# Designing a nanobody against an antibiotic biosynthesis monooxygenase

The target is an antibiotic biosynthesis monooxygenase from Myxococcia.

Target sequence: MPDSRVRVVARFAVKPEFIDAFIEAARRTMVEPTLGEPGCIEYDLCQDQAEPGRFAMIETWESADALAVHLAQESLQQAVGALMHMAAEPPTVQRLASISSAD

Starting nanobody, numbered sequentially along the chain: QVQLVESGGGLVQVGGSLRLSCVVSGSAEFYDSVGWYRQAPGKRREMVADINAFGWPKYAGSVKGRFTISRDNAKKTSYLQMNNVKPEDTGVYYCRLEEDEDYWGQGTQVTVSS

Predicted complex (target, then binder):
């Protein structure tokens, strides 16, 4: 069977004065709700060890459909919108296929 | 197969308003940037507006303050609200979706008349 899993890296650059607020709000409004979604395998908010204002959400989804349902959530869109005043740069997203675990 | 279908084009008076829609269907996840481009006769296709997955818009300077791009991820749809249109807004408007590769619609004609 082909691997249907989808990997995502979403990146955030956060203004220095908002780092702690961002962590708390992102955990509460993005991480906790997403971990309960059907098809969410991994959803981990990570901080760059050298640049503390830079973050990545490391995600694994069971399928492209599961990711599409996640992205369609109004609550996610509202949560991201509410965090945008903390952002130093527009957030980015990258969809990835695993090369090393494709078996 | 990914398909992009634009609608809402037509004739509009100078100073008027028009709303374009782009519906994405097929196997696209609709998680990356979607945008609108336009091409007038004899000119290159130019970016009009773009909006990323997080709702951050970008606009060409010539339309900023007059046009508004939005997206509805649940419907896999992007909208372009065109207000206070000018003759130079005349052209074919194309929807673009950036995912694993670039996808384009067939275009919808907008004609601004005085």

All structures and binding effects here are computed rather than measured, so they may be mistaken.

## Candidate 1

The nanobody's Phe30 changes to Asn and Tyr31 to Trp, both in CDR1. The starting design, our current lead, has no reliable placement on the target, so neither old residue has known contacts. The candidate is predicted to bind worse and is dropped. Its placement is also uncertain, leaving no contacts to explain the result.

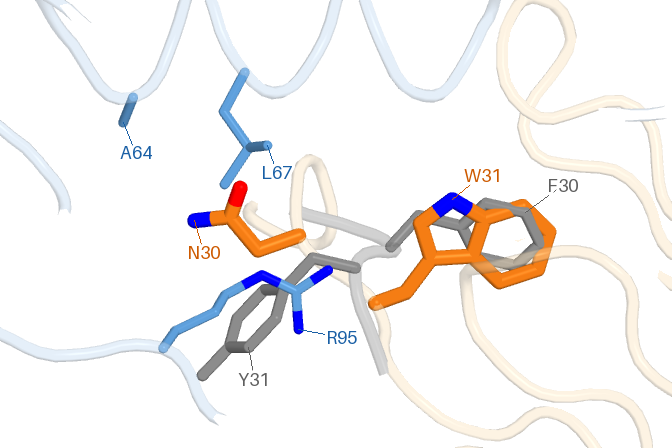
Phe30 to Asn and Tyr31 to Trp near target Ala64, Leu67 and Arg95, with the old binder laid onto the new pose (old side chains gray, new ones orange, target residues blue). Each close-up shows one of several predicted models, with close polar atoms joined by dashes; the description keeps to bonds found in a majority of the models.

## Candidate 2

Glu29 changes to Ala in CDR1, and Pro57 to Ile in CDR2; neither has an established partner. Together they are predicted to weaken binding. A charge and a backbone-stiffening ring are gone, but without a trustworthy pose we cannot say which matters.

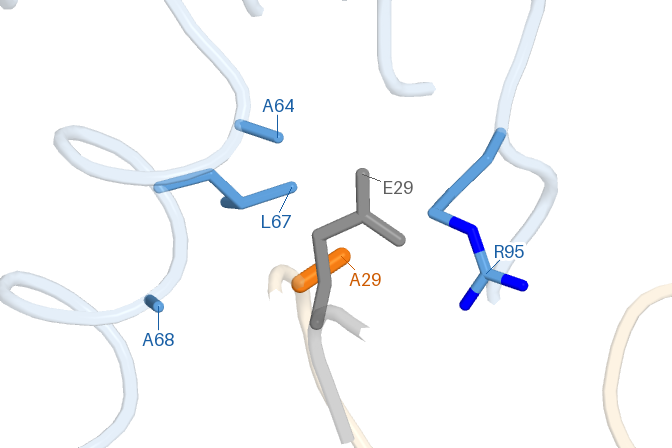
Glu29 to Ala near target Ala64, Leu67, Ala68 and Arg95.

## Candidate 3

Two CDR1 neighbors with unknown contacts change: Tyr31 to Gln and Asp32 to Glu. This candidate is predicted to bind worse, so the starting design stays. Trading a ring for an amide and lengthening an acid leaves the pose unresolved.

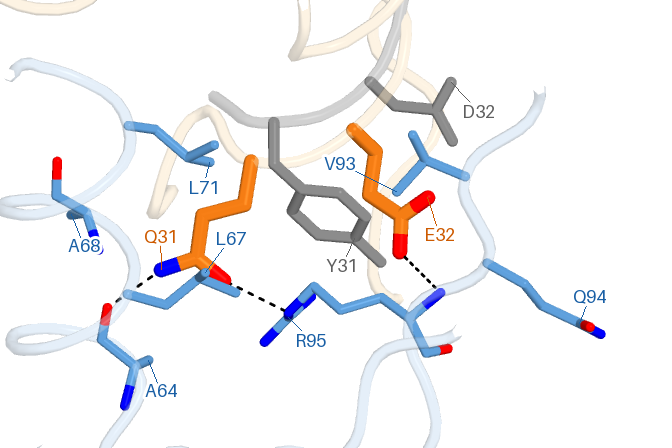
Tyr31 to Gln and Asp32 to Glu near target Leu67, Leu71, Val93 and Arg95.

## Candidate 4

Glu29 to Tyr adds an aromatic ring to CDR1, while Trp56 to Asn removes one from CDR2. Again, the old contacts are unknown. The pair is predicted to weaken binding and is discarded, with no dependable structure to show why.

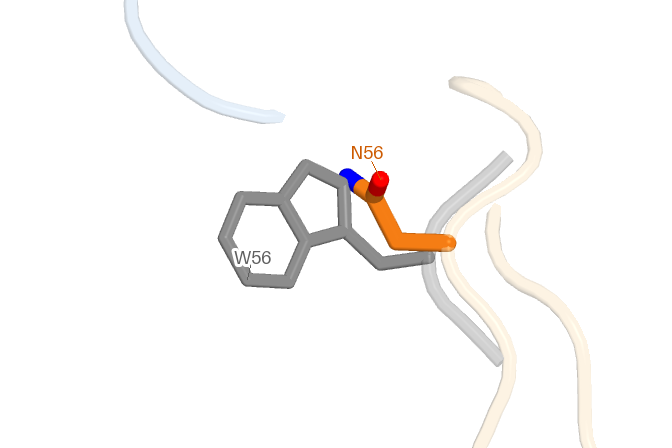
Trp56 to Asn, with the old binder laid onto the new pose and no target residue close enough to draw.

## Candidate 5

Phe54 changes to Ile in CDR2, and Asp100 to Trp in CDR3. Neither old residue can be assigned a contact. The candidate is predicted to bind better and becomes the current lead.

A credible pose now emerges. Ile54 nestles among the target's Phe12, Val80, Pro91 and Val93, a hydrophobic patch assembled from strands, a helix and a loop. Trp100 only grazes the target's Arg95. A compact, branched side chain may suit that patch better than a broad ring, though the two changes are not tested separately.

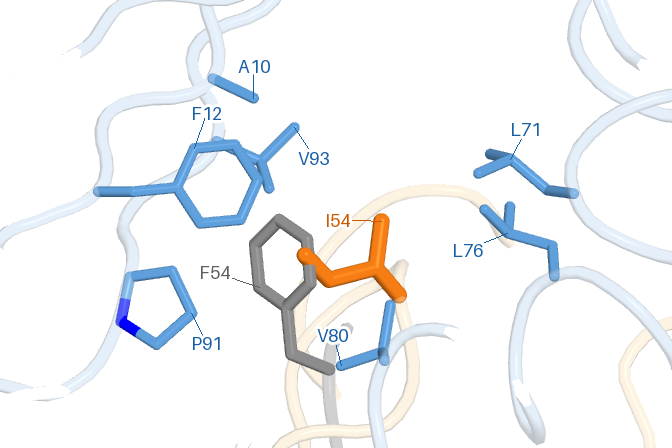
Phe54 to Ile among target Phe12, Val80, Pro91 and Val93.

## Candidate 6

The changes are Tyr31 to Asp and Pro57 to Asn. In the current lead, Tyr31 lies against the target's Leu67, Leu71 and Arg95, and Pro57 rests on its Met84. The candidate is predicted to bind much worse and is dropped. The pose becomes unreliable, plausibly because small polar groups are poor partners for leucine and methionine.

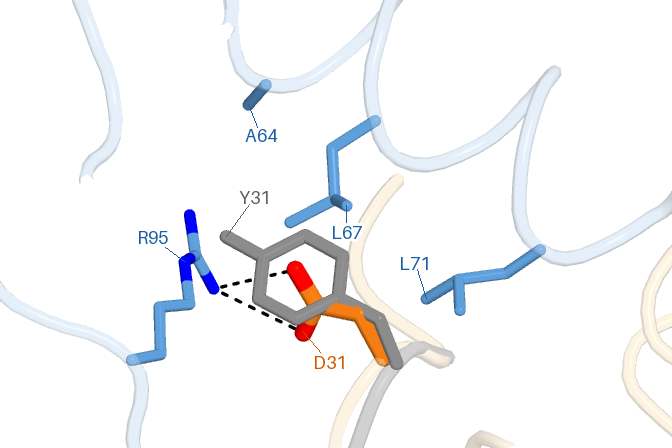
Tyr31 to Asp near target Ala64, Leu67, Leu71 and Arg95.

## Candidate 7

Tyr31 changes to Phe and Pro57 to Leu, again affecting the contacts with target Leu67, Leu71 and Arg95 and with target Met84. These changes are predicted to weaken binding, and the current lead stands. The pose is uncertain even though both replacements are hydrophobic. Phe lacks only a hydroxyl, whereas Leu removes proline's constraint on the backbone, so loop shape is one possible cause.

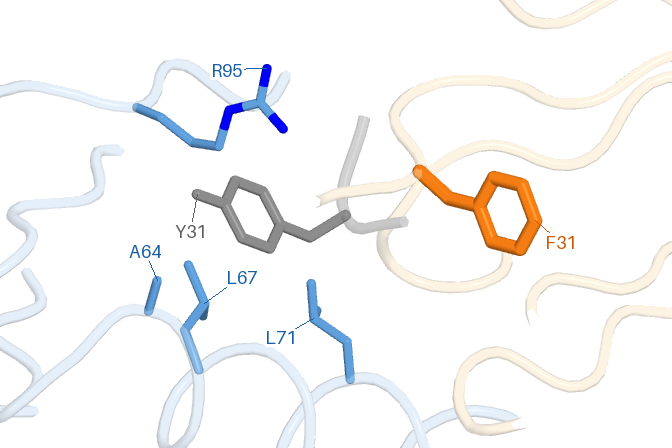
Tyr31 to Phe near target Ala64, Leu67, Leu71 and Arg95.

## Candidate 8

Within CDR2, Asn52 changes to Arg and Pro57 to Ile. Asn52 hydrogen-bonds to the backbone of the target's Pro91, while Pro57 touches its Met84. Predicted to bind worse, this candidate is set aside. It has no well-defined placement. Arginine may be too long to reproduce the short amide's bond, and the proline is lost as well.

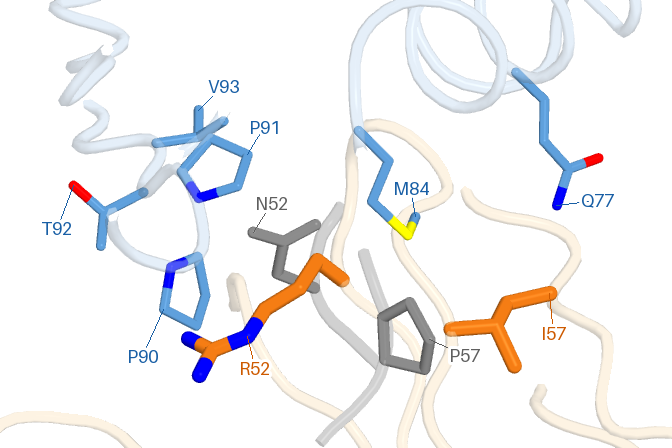
Asn52 to Arg and Pro57 to Ile near target Met84, Pro90, Pro91 and Val93.

## Candidate 9

Tyr31 changes to Arg and Asp32 to Ser. The tyrosine covers the target's Leu67, Leu71 and Arg95, and the aspartate just brushes that arginine. The pair is predicted to weaken binding and is not kept. No reliable pose remains, perhaps because a positive charge suits neither the leucines nor the positive Arg95.

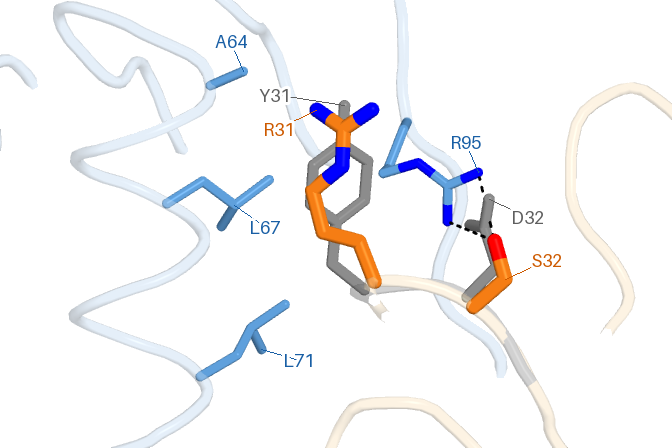
Tyr31 to Arg and Asp32 to Ser near target Leu67, Leu71 and Arg95.

## Candidate 10

Tyr31 changes to Asp and Ile54 to Trp. Tyr31 meets the target's two leucines and Arg95; Ile54 sits against its Phe12, Val80, Pro91 and Val93. The candidate is predicted to bind far worse, so the current lead holds. The model can no longer place it with confidence. Tryptophan may overfill one hydrophobic site while aspartate leaves the other bare.

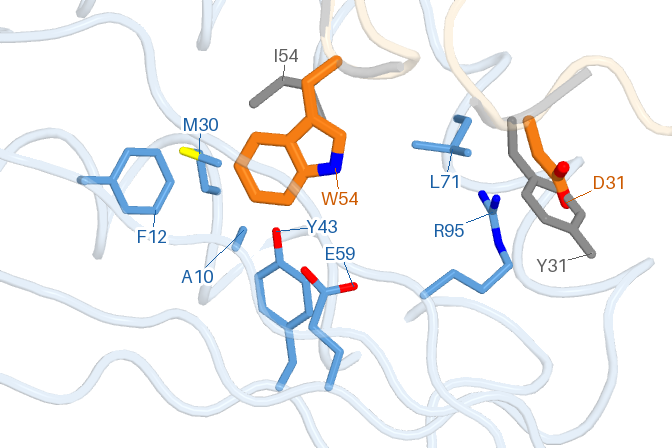
Ile54 to Trp and Tyr31 to Asp near target Phe12, Leu71 and Arg95.

## Candidate 11

Glu29 changes to Asp and Ala53 to Val. Glu29 lies near a like charge, the target's Asp65, and Ala53 in CDR2 touches the target's Leu71. The changes are predicted to strengthen binding greatly, giving a new current lead.

Asp29 forms a salt bridge with target Arg95, and Val53 reaches target Val93 as well as Leu71. The shorter acid appears to exchange repulsion for attraction, while valine's extra methyl groups extend the hydrophobic contact. Either or both could account for the gain.

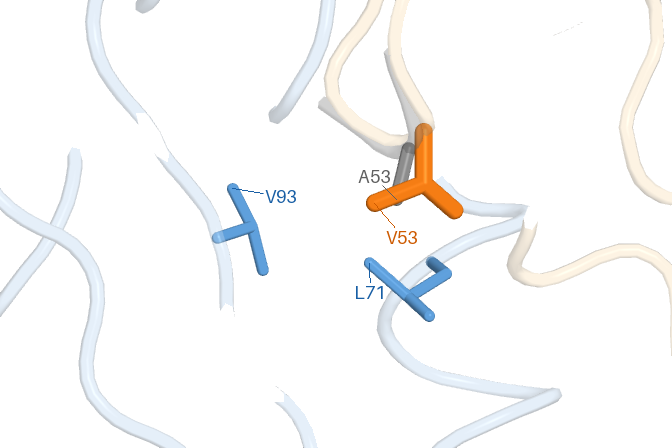
Ala53 to Val beside target Leu71 and Val93.

## Candidate 12

Asp32 changes to Gly, and Gly55 in CDR2 to Ala. Asp32 now has no consistent target partner, and Gly55 only skims the target's Gln77. This candidate is predicted to bind better and takes over as the current lead. Ala55 settles against Gln77, while Gly32 still has no stable contact. The added methyl may fill a small gap, although glycine could also help CDR1 adjust its shape.

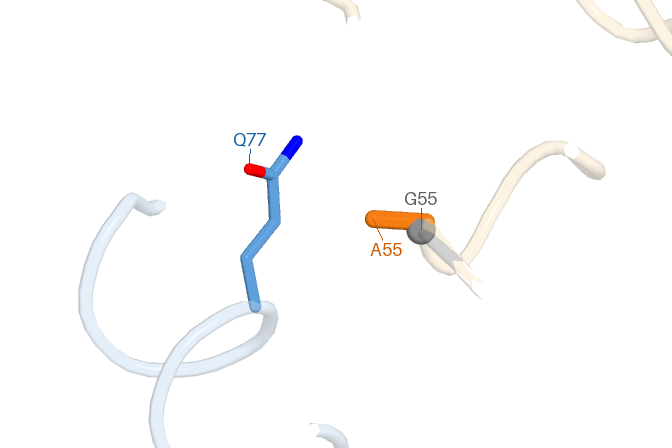
Gly55 to Ala beside target Gln77.

## Candidate 13

Ile54 changes to Gln and Trp56 to Leu. Ile54 contacts the target's Val80, Pro91 and Val93, and Trp56 spreads over its Val80, Met84, Ala87, Pro90 and Pro91. The pair is predicted to weaken binding sharply and is rejected. The pose turns doubtful. Glutamine would bring a polar group into a nonpolar site, and leucine probably cannot span the helix and loop as tryptophan does.

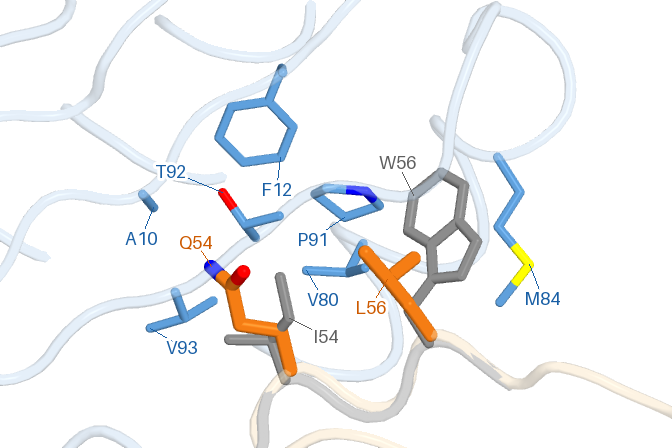
Ile54 to Gln and Trp56 to Leu near target Phe12, Val80, Met84 and Pro91, with the variant laid onto the earlier design's pose.

## Candidate 14

Tyr31 changes to Asp and Pro57 to Arg. Tyr31 now touches target Val93 alongside Leu67, Leu71 and Arg95; Pro57 still rests on target Met84. The candidate is predicted to bind much worse and is dropped.

Asp31 makes a salt bridge with Arg95 but gives up the leucines and valine. Arg57 finds no lasting partner, and a backbone hydrogen bond linking the nanobody's framework Arg71 to target Gln77 disappears. The new charge pair seems a poor exchange for these losses.

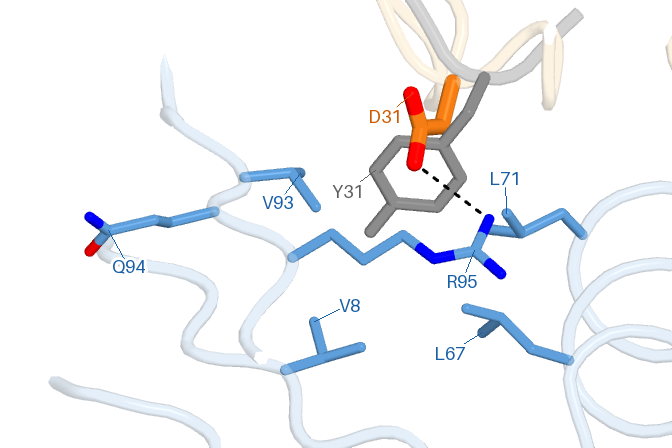
Tyr31 to Asp near target Leu67, Leu71, Val93 and Arg95.

## Candidate 15

Asp29 changes back to Glu, and Asn52 to Trp. Asp29 holds the salt bridge to target Arg95, and Asn52 bonds to the backbone of target Pro91. The changes are predicted to weaken binding severely and are not adopted. Confidence in the pose is lost. Both polar links may depend on short side chains, and the bulky tryptophan could also crowd CDR2.

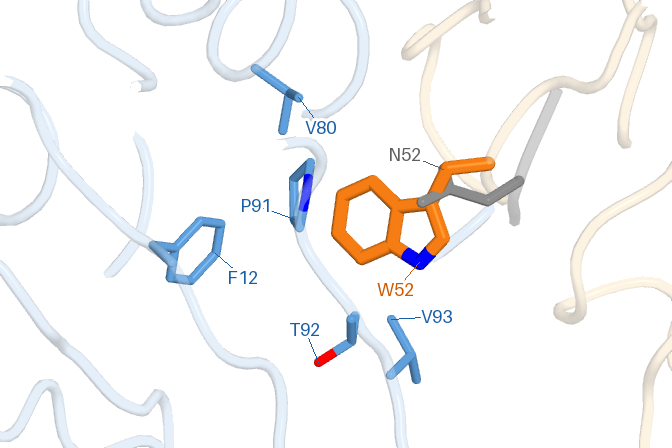
Asn52 to Trp near target Phe12, Val80, Pro91 and Val93.

## Candidate 16

Tyr31 changes to Phe, and Lys58 in CDR2 to Tyr. Tyr31 contacts the target's Leu67, Leu71, Val93 and Arg95, while Lys58 has no regular partner. The candidate is predicted to bind better and becomes the current lead.

Phe31 keeps those contacts and adds target Gln94. Tyr58 stays unengaged, so contacts cannot explain any contribution it makes. A ring without the hydroxyl may fit this largely nonpolar surface more closely. The same change appeared in Candidate 7, which casts suspicion on Pro57 to Leu there, though the surrounding sequence also differed.

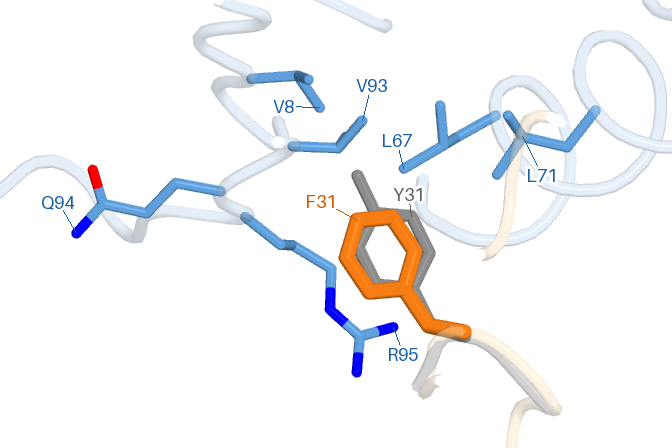
Tyr31 to Phe near target Leu67, Leu71, Val93, Gln94 and Arg95.

## Candidate 17

Gly32 changes back to Asp, and Ile54 to Leu. Gly32 has no persistent contact; Ile54 touches the target's Phe12, Val80, Pro91 and Val93. Predicted to bind far worse, the candidate is discarded.

Leu54 keeps the same partners, but CDR1's contacts shift. Asp32 forms a salt bridge with target Arg95 while Asp29 loses its own. The nanobody's Phe30 moves against target Leu67 and Arg95, and its Phe31 leaves both leucines. The second acid may compete for Arg95 and pull the loop out of position, though leucine's different shape could also contribute.

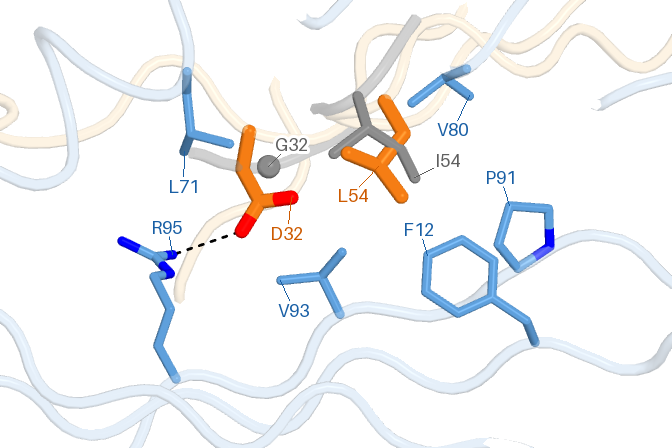
Ile54 to Leu and Gly32 to Asp near target Phe12, Val80, Val93 and Arg95.

## Candidate 18

Asn52 changes to Gly and Trp56 to Arg. Asn52 supplies the hydrogen bond to target Pro91, and Trp56 covers the target's Val80, Met84, Ala87, Pro90 and Pro91. Together the changes are predicted to weaken binding greatly, and the current lead stays. No convincing pose survives. Glycine has no side chain to make the bond, and charged arginine is probably ill suited to that hydrophobic surface.

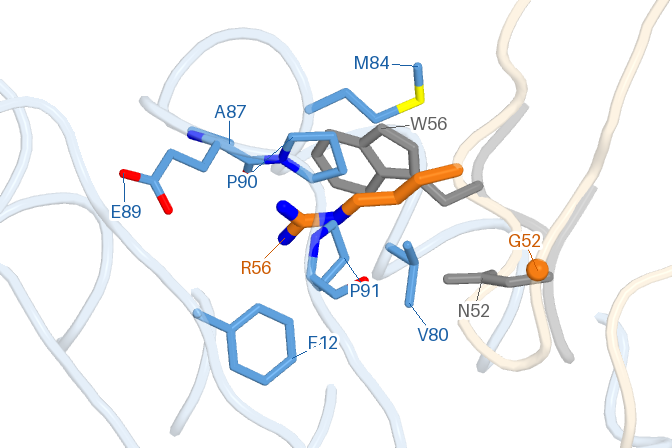
Trp56 to Arg and Asn52 to Gly near target Val80, Met84, Ala87, Pro90 and Pro91, with the variant laid onto the earlier design's pose.

## Candidate 19

Phe31 changes to Trp and Asn52 to Leu. Phe31 lies against the target's Leu67, Leu71, Val93, Gln94 and Arg95, and Asn52 bonds to its Pro91 backbone. This candidate is predicted to bind much worse and is not kept.

Trp31 retains those partners and adds target Val8, while Leu52 touches Pro91 without a hydrogen bond. Elsewhere, the nanobody's Val53 loses target Val93, its Trp100 loses target Arg95, and its Arg71 no longer bonds to target Gln77. The larger ring, the missing bond or both may shift the whole nanobody.

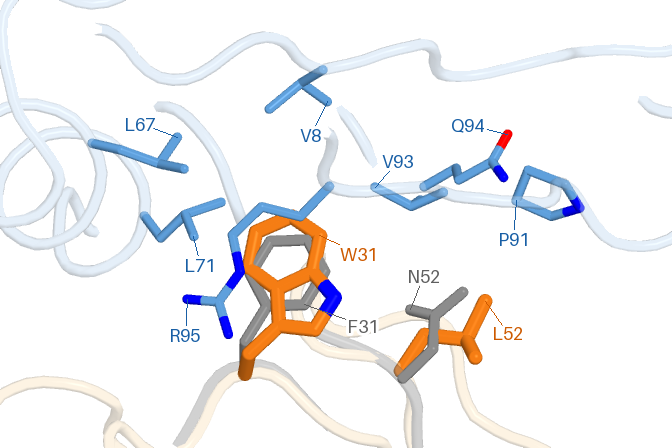
Phe31 to Trp and Asn52 to Leu near target Val8, Leu67, Leu71, Pro91 and Arg95.

## What this target wants from a binder

The best design is Candidate 16, which combines the changes from Candidates 5, 11, 12 and 16. It has a confidently modelled interface and is predicted to bind far better than the starting nanobody.

Final sequence: QVQLVESGGGLVQVGGSLRLSCVVSGSADFFGSVGWYRQAPGKRREMVADINVIAWPYYAGSVKGRFTISRDNAKKTSYLQMNNVKPEDTGVYYCRLEEWEDYWGQGTQVTVSS

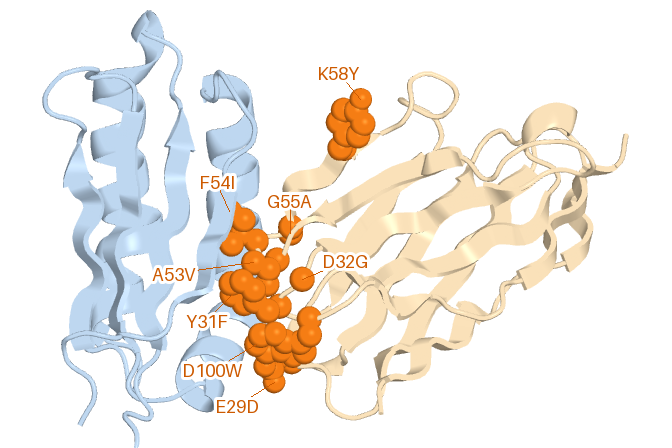
The whole final complex, with the target pale blue, the binder pale orange and side chains that differ from the start as orange spheres.

Because changes always come in pairs, individual preferences remain inferences. The predictions favor a closely fitted hydrophobic center in CDR2: branched Val53 against target Leu71 and Val93, Ile54 in the patch around target Phe12, small Ala55 against target Gln77, broad Trp56 across the surface from target Val80 to Pro91, and rigid Pro57 on target Met84. In CDR1, they favor an aromatic ring at position 31, with Phe covering target Leu67, Leu71 and Val93.

They also favor short polar side chains at two anchors: Asp29 for target Arg95, and Asn52 for the backbone of target Pro91. The nanobody's Trp100 leans on Arg95 too, while its framework Arg71 and Asn73 hydrogen-bond to target Gln77 and the backbone of target Leu71, respectively.

The predictions argue against charged or small polar residues at binder positions 31 and 56, extra bulk or polarity at 54, and a second acid at 32. Every candidate that replaces Asn52, Trp56 or Pro57 is predicted to bind worse, as are those that gain a salt bridge while pulling position 31 off the target's leucines.